Interviewer: Our target is a DUF2190 domain-containing protein from Betaproteobacteria, possibly just one domain of it, and our binder is a nanobody.

Target: MSAFHITTDGVSVVTGAASASVAIPSTSAGTPPKFVRVAASAECYVRPGIGAGTTATSNSILVQPADSVVLAVFGLTHIGYIQGQAAARLNIVPIENLQ

Starting nanobody: EVQLVESGGGLVQPGGSLRLSCTTSTSLSGIVYVGWYRQAPGKQRELVASIFSSGSTKYADSMKGRFTISRDNARNTVFLEMNNLTTEDTAVYYCNAFHRQSLFRVKQYWGQGTQVTVSS

The two are predicted to dock like this:
């Protein structure tokens, strides 16, 4: 049974050796989500934060290809990300839980 | 691994009341969000009420003043008190919880659901 209401497109980025960030995608209502699902094609690291200067390091949240993660992102604006050994496609989608 | 067990459903007459319980297998101090959802046959699952670890609560508009969500940390239980029930409240009610794994990472869990039937 699917638990998530995912009714809008999120964002996809490609990770690199240097940390970068992306704005957390809005819900279909145009509002900030409280939770996002994050999945990646290869090992990488992510960190939610505030502002475009948000960064991730190898001590940040691990995302593996077989193990997507859900992040609580209340009041946050960006996801920082960095590759592991190789570039990964990172997909971030809002979870449309009823706010 | 967190398990959620709903209870308290059943058959009730219109105008009656029920209290649903969602008991977690772990301390509620690690649960950042609990939502009660319901799904009637042929309809999409919809939020009924939710409570965040901050104590903030939300209710769907159609439940205004009839339903109350609350937490009992000592019992690892979240309650949904439902009053003035009508046949339109007939549905399977599900507990949804997000368990904190780290500063930001959470895992979502669902219970098996409990049937509420409002019928004369």
């Amino acid at each position: 049974m699917s638990a998530f209401h995912i009714t809008t497109d999120g964002v996809s980025v490609v990770t690199g050796a240097a940390s970068a960030s992306v704005a957390i995608p809005s819900t279909s209502a145009g509002t900030p989500p409280k939770f996002v699902r994050v999945a990646a094609s290869a090992e990488c690291y992510v960190r939610p934060g505030i502002g475009a200067g948000t960064t991730a390091t190898s001590n940040s949240i691990l995302v593996q290809p077989a193990d997507s993660v859900v992040l609580a992102v209340f009041g946050l604006t960006h996801i920082g990300y960095i590759q592991g050994q190789a570039a990964a496609r990172l997909n971030i989608v809002p979870i449309e839980n009823l706010q | 691994e967190v398990q959620l067990v709903e209870s308290g459903g059943g058959l009730v007459q219109p105008g009656g009341s029920l209290r649903l319980s969602c008991t977690t297998s772990t301390s509620l101090s690690g649960i950042v969000y609990v939502g009660w959802y319901r799904q009637a046959p042929g309809k999409q699952r919809e939020l009924v009420a939710s409570i965040f670890s901050s104590g903030s609560t939300k209710y769907a508009d159609s439940m205004k003043g009839r339903f109350t969500i609350s937490r009992d940390n000592a019992r690892n239980t979240v309650f949904l008190e439902m009053n003035n029930l009508t046949t339109e409240d007939t549905a399977v009610y599900y507990c949804n919880a997000f368990h904190r794994q780290s500063l930001f990472r959470v895992k979502q869990y669902w219970g098996q659901g409990t049937q509420v039937t409002v019928s004369s």

Where is the site?

Designer: It spans target strand residues including F35, P48, I61 and V69 to A72, loop residues such as K34, F74 and L76, and both ends of the chain. Numbering runs sequentially along each chain, with no antibody scheme. Every structure and outcome here comes from computation, not measurement. Each step makes substitutions in the reference, the best nanobody so far.

Interviewer: We begin with Y33->V and F104->S. Y33, in CDR1, rests on target F35. F104, in CDR3, contacts target P48, I61 and L76 and shares a backbone hydrogen bond with A72. True or false: predicted binding weakens.

Designer: True. The model cannot place the variant reliably. Losing two rings probably strips away nonpolar contact, though I cannot divide the blame.

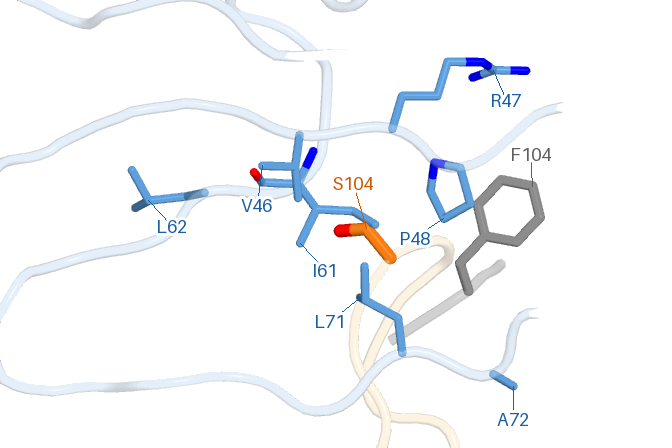
F104->S overlaid on the reference pose near target P48, I61 and A72, with the old side chain gray, the new one orange and the target blue. Only one of the repeated predictions is pictured each time, with dashes for its possible hydrogen bonds; the text goes by what most predictions agree on, which may be fewer bonds.

Interviewer: Next come Y33->K and F98->N. Both rings touch target F35, and F98, in CDR3, also touches target F4. Would the predictions make these worth keeping?

Designer: No, modelled binding declines, with no clear pose. A charged chain and a small amide are probably poor partners for two phenylalanines.

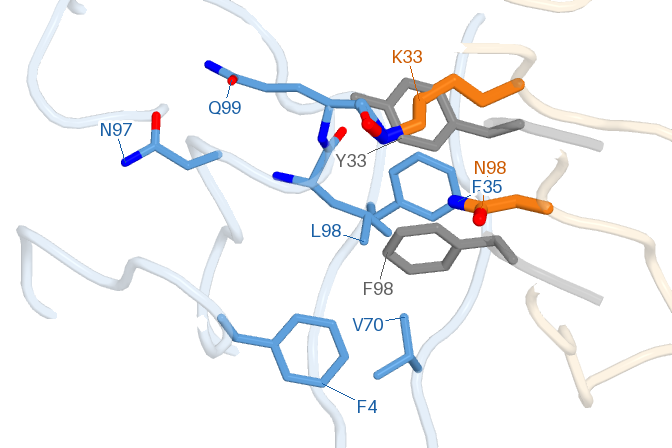
Y33->K and F98->N near target F4 and F35.

Interviewer: Now Y33->R, F52->E and F98->G. Besides those same two rings, this replaces F52 in CDR2, which lies against target K34 and F74. Is predicted binding unchanged?

Designer: No, it goes down, and the placement is uncertain. Three aromatic contacts vanish together, which may explain the decline but says little about any one substitution.

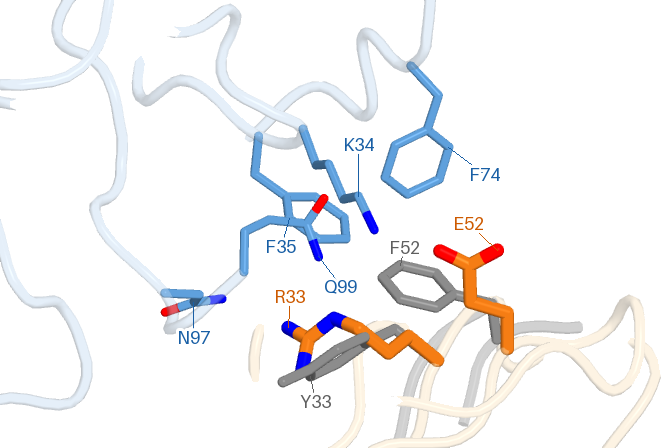
F52->E and Y33->R overlaid on the reference pose near target K34, F35 and F74.

Interviewer: V106, in CDR3, touches target F35 and V70 and hydrogen-bonds to V70 backbone to backbone. Briefly: V106->I and predicted binding?

Designer: It impairs it, leaving no dependable pose. Isoleucine adds just one carbon, so I infer that space is tight where the backbones meet.

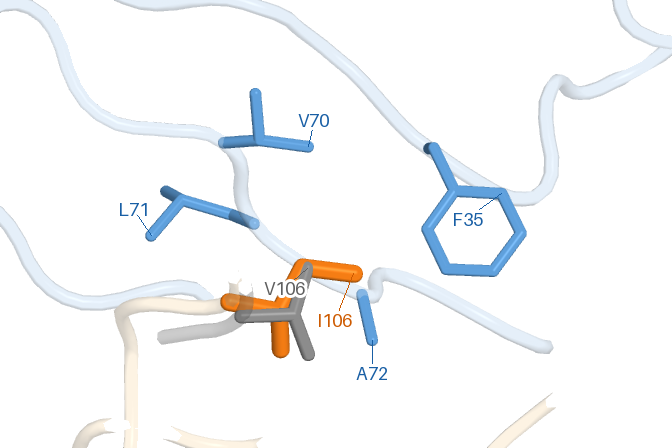
V106->I overlaid on the reference pose near target F35 and V70.

Interviewer: Take F98->L, F104->S and R105->I. F98 covers target F4 and F35, and F104 the patch around P48. R105 touches target V69 and forms a salt bridge with D67. Do these hurt modelled binding?

Designer: Yes, and no convincing complex emerges. The two lost rings are plausible causes, but the arginine's part cannot be separated out.

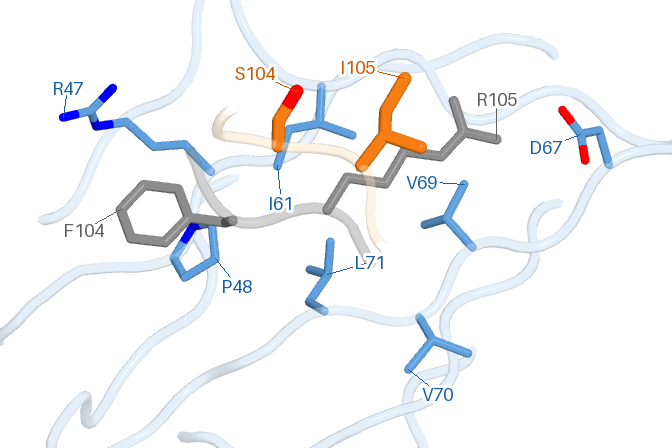
F104->S and R105->I overlaid on the reference pose near target P48, I61, D67 and V69.

Interviewer: Then F104->V, at target P48, I61 and L76, with Q108->F, where the CDR3 glutamine leans on target F4. True or false: this is predicted to bind less tightly.

Designer: True, and its position is unresolved. Valine is nonpolar but may be too short to span that patch. The new ring at 108 could also contribute. The starting design remains the reference.

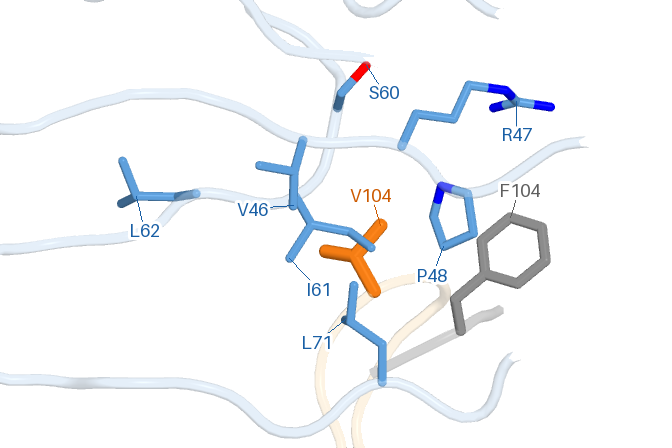
F104->V overlaid on the reference pose near target P48, I61 and L71.

Interviewer: Consider F52->E and F104->Y. The first ring sits against target K34 and F74, the second against P48, I61 and L76. Are they worth adopting?

Designer: Yes, predicted binding improves, and this becomes the reference. E52 keeps both neighbors and adds a salt bridge to target K34. Y104 preserves the old contacts, including the backbone bond to target A72. Elsewhere, binder V32 reaches target F74, while binder R105 loses its bridge to D67. Pairing a charge while keeping a ring is a plausible explanation, though neither substitution is tested alone.

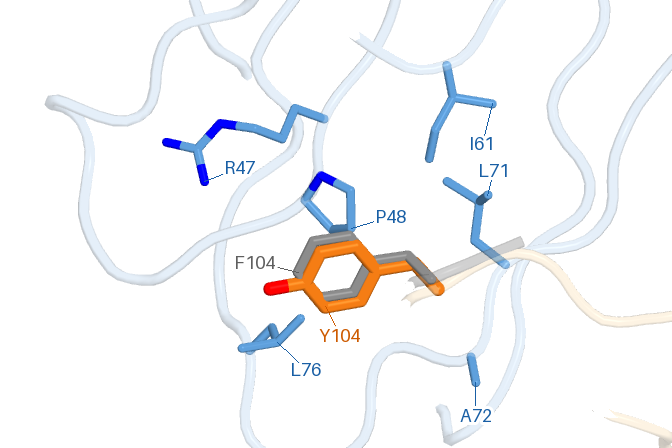
F104->Y among target P48, I61, A72 and L76.

Interviewer: What about Y104->F and R105->F? Y104 occupies the patch at target P48, and R105 now touches target I61. Does modelled binding stay the same?

Designer: No, it falls sharply, without a reliable pose. Phenylalanine makes the same contacts at 104 in the starting design, so I suspect the bulky ring at 105, although the lost hydroxyl may matter too.

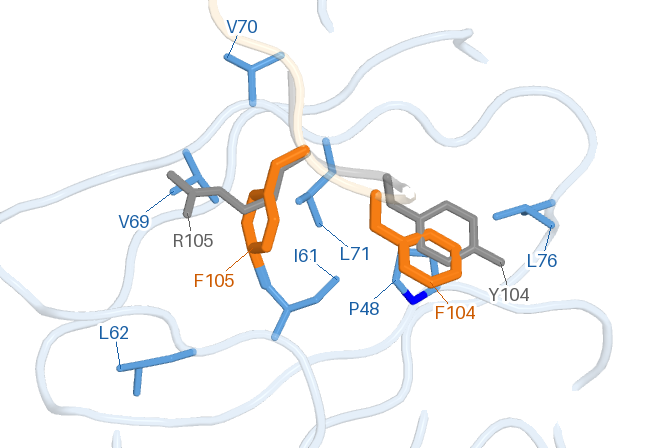
Y104->F and R105->F near target P48, I61 and V69.

Interviewer: Next are F98->I, Y104->P and V106->F. Here F98 and V106 both touch target F35 and V70, and the backbones of Y104 and V106 bond to target A72 and V70. In brief, the predicted effect?

Designer: They impair binding severely, and the model finds no settled arrangement. Proline has no backbone NH to donate, and phenylalanine may crowd position 106. Either could disrupt the backbone pairing.

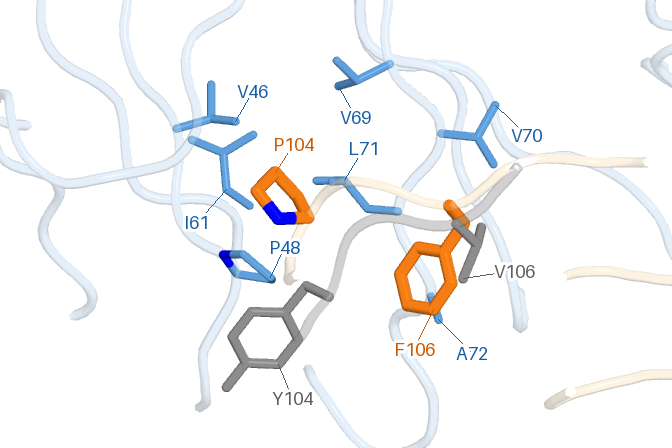
V106->F and Y104->P overlaid on the reference pose near target P48, V70 and A72.

Interviewer: Now Y33->S and E52->F. Y33 contacts target F35, while E52 touches target F74 and pairs with K34. Do they hurt the prediction?

Designer: Yes, modelled binding is much weaker and the pose uncertain. The likely costs are the salt bridge and the ring against F35, in unknown proportion.

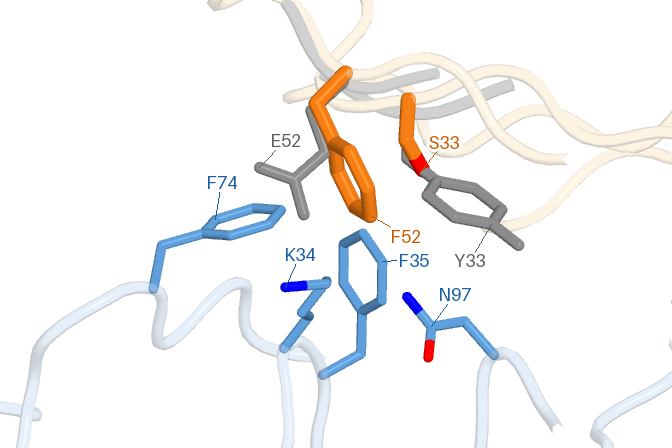
E52->F and Y33->S overlaid on the reference pose near target K34, F35 and F74.

Interviewer: Y104->R replaces the ring lying on target P48, I61 and L76. True or false: computed binding is less tight.

Designer: True, by a wide margin, with no trustworthy placement. This substitution stands alone, so position 104 is responsible. A flexible, charged chain presumably suits that nonpolar patch poorly.

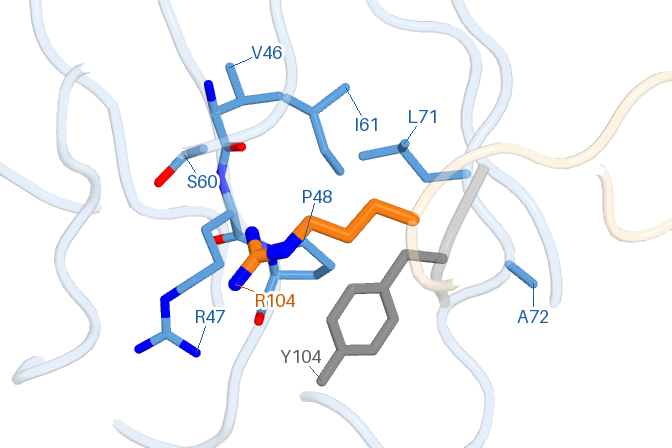
Y104->R overlaid on the reference pose near target R47, P48 and I61.

Interviewer: Then S54->D, K58->E and Q108->E. In CDR2, S54 has no consistent contact and K58 only grazes target Q99. Q108 touches target F4 and hydrogen-bonds to the backbone of A3. Would you keep them?

Designer: Yes, predicted binding improves, making this the reference. E58 forms a salt bridge with target K34, replacing a like charge with an opposite one. E108 keeps the A3 bond and trades F4 for contact and a hydrogen bond with target S2. D54 makes no lasting contact, and binder R105 leaves target I61. The new polar pairings probably help, but the three share the credit.

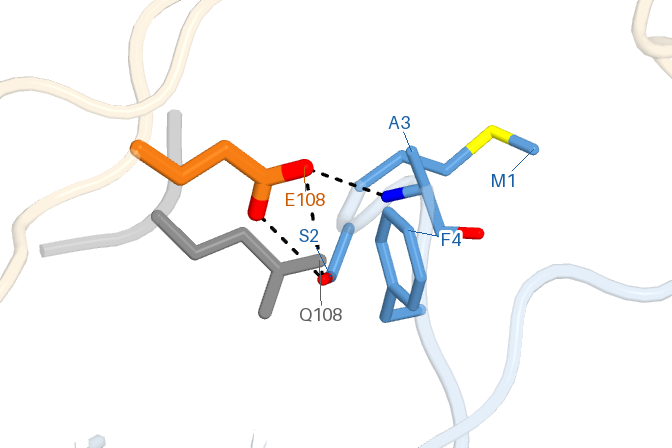
Q108->E beside target M1, S2, A3 and F4.

Interviewer: Take F98->W and V106->I. F98 meets target F4 and F35, and V106 meets F35 and V70. Do they leave modelled binding unchanged?

Designer: No, it drops steeply, and the pose is undetermined. Both enlarge side chains beside F35, suggesting crowding. V106->I is already unfavorable alone, so tryptophan's own effect is unclear.

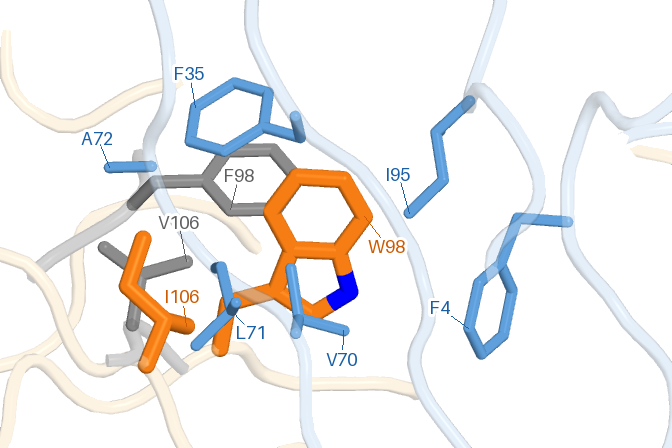
V106->I and F98->W near target F4, F35 and V70.

Interviewer: Now Y104->L, R105->M and V106->M. Y104 and V106 hold the backbone bonds to target A72 and V70. In this model of the reference, R105 again bridges to target D67 and touches V69. Briefly, the prediction?

Designer: Binding is greatly impaired, with no credible docking. The stretch stays largely nonpolar, so shape probably matters as well: 104 loses its flat ring and 106 its compact branch.

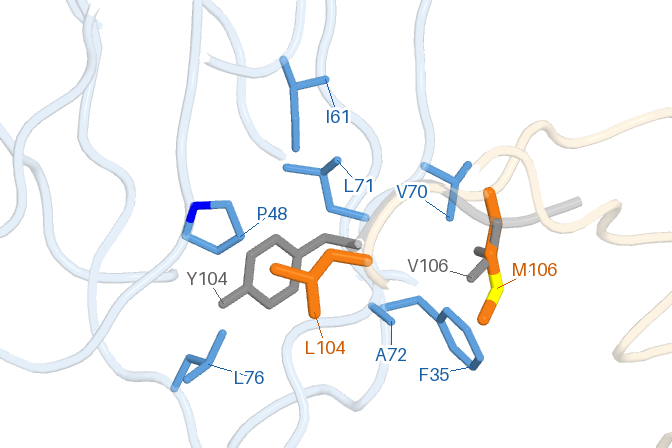
Y104->L and V106->M near target F35, P48, I61 and V70.

Interviewer: H99, in the binder's CDR3, has no regular contact with the target. Is H99->V predicted to hurt binding?

Designer: No, it helps, and it joins the reference. V99 has no regular contact either, so the interface does not explain the gain. Valine might favor an extended backbone beside binder F98, but that is conjecture.

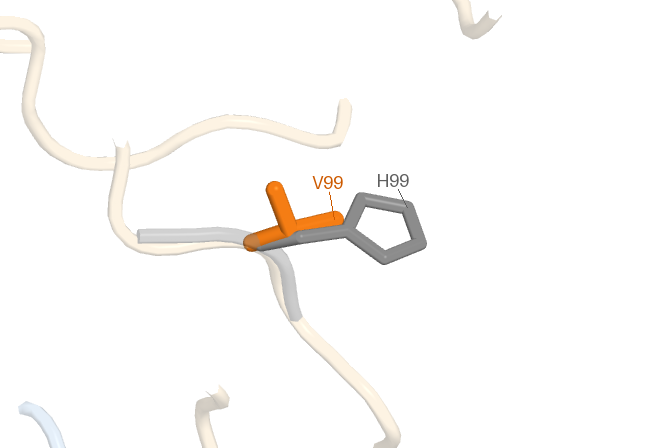
H99->V, with no target residue close enough to be drawn.

Interviewer: Next, R100->E and R105->L. R100, in CDR3, just brushes target A72, and R105 rests on target V69. True or false: predicted binding weakens.

Designer: False, it tightens, and both enter the reference. L105 keeps the V69 contact, while E100 has no persistent partner. Leucine may suit that valine better, and the arginine's bridge to D67 comes and goes between models anyway. The shift in charge could also contribute.

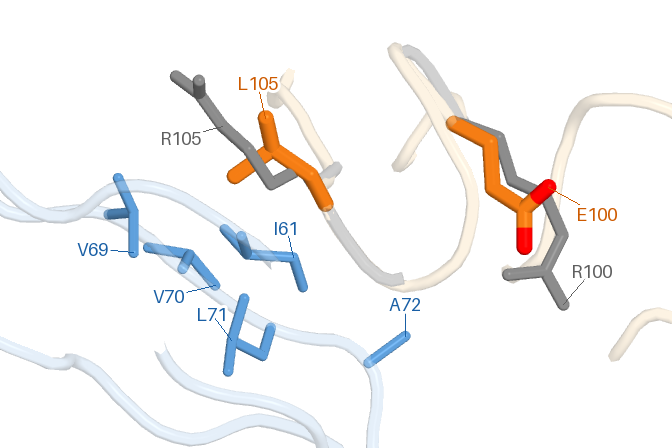
R105->L and R100->E near target I61, V69 and A72.

Interviewer: Consider Y104->R, L105->F and E108->L. Y104 covers the patch at target P48, L105 touches V69, and E108 hydrogen-bonds to S2 and A3. Are these worth keeping?

Designer: No, computed binding declines heavily, with no well-defined pose. Y104->R is damaging alone and may be enough. Leucine also cannot make the glutamate's hydrogen bonds.

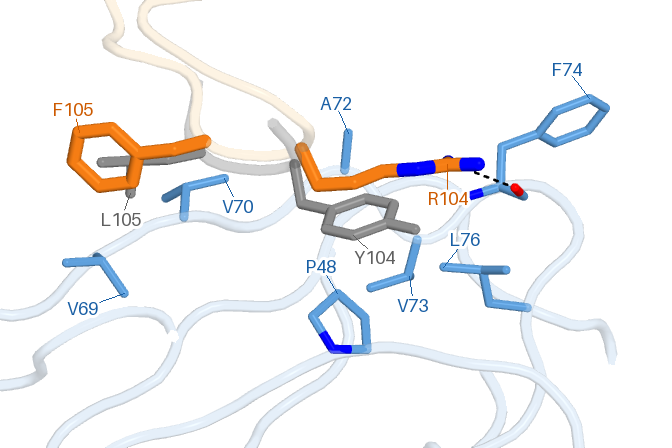
Y104->R and L105->F near target P48, V69 and L76.

Interviewer: What of Y33->W and E108->Q? Y33 now touches target F4, K34 and F35 and hydrogen-bonds to N97. E108 bonds to target S2 and A3. Is predicted binding unchanged?

Designer: No, it goes down a long way. W33 touches target F35 and F74 but gives up F4, K34 and the N97 bond. Q108 keeps only the A3 bond. Binder F98 gains target V70, but binder Y37 loses A3 and N97. The larger ring may disturb this network, although the lost S2 bond could matter too.

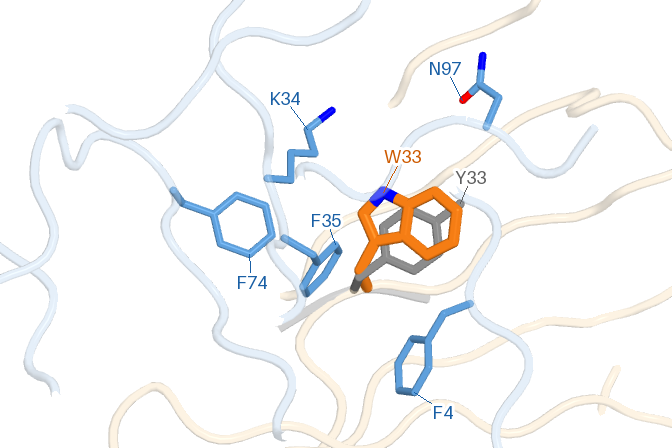
Y33->W near target F4, K34, F35, F74 and N97.

Interviewer: Which design comes out best overall?

Designer: The one carrying F52->E, S54->D, K58->E, H99->V, R100->E, F104->Y, R105->L and Q108->E. It is predicted to bind far better than the start, with a confidently modelled interface.

Final nanobody: EVQLVESGGGLVQPGGSLRLSCTTSTSLSGIVYVGWYRQAPGKQRELVASIESDGSTEYADSMKGRFTISRDNARNTVFLEMNNLTTEDTAVYYCNAFVEQSLYLVKEYWGQGTQVTVSS

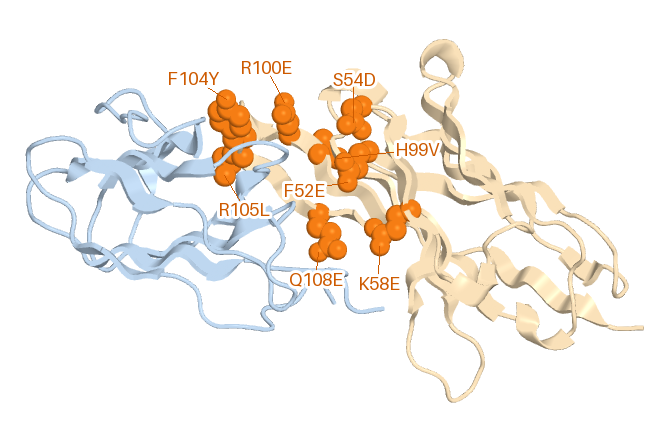
The final complex, with the target pale blue, the binder pale orange and the changed side chains as orange spheres.

Interviewer: So what does this target want from a binder?

Designer: The predictions favor a CDR3 that pairs backbones with target V70 and A72. That stretch does best with an aromatic ring at 104 against target P48, I61 and L76, leucine at 105 against V69, and compact valine at 106. Binder Y33 and F98 cover target F4 and F35, with Y33 and framework Y37 hydrogen-bonding to target N97.

Around that core, the predictions favor glutamate at 52 facing target K34 and at 108 facing S2 and A3. Glutamate at 58 may help, though its salt bridge is not among the final contacts. Valine at 99 helps for reasons the contacts do not show.

They argue against arginine at 104 and even slightly more bulk at 106. Replacing the rings at 33 or 98, or putting a nonaromatic residue at 104, also looks unfavorable, although that evidence comes mostly from combined substitutions.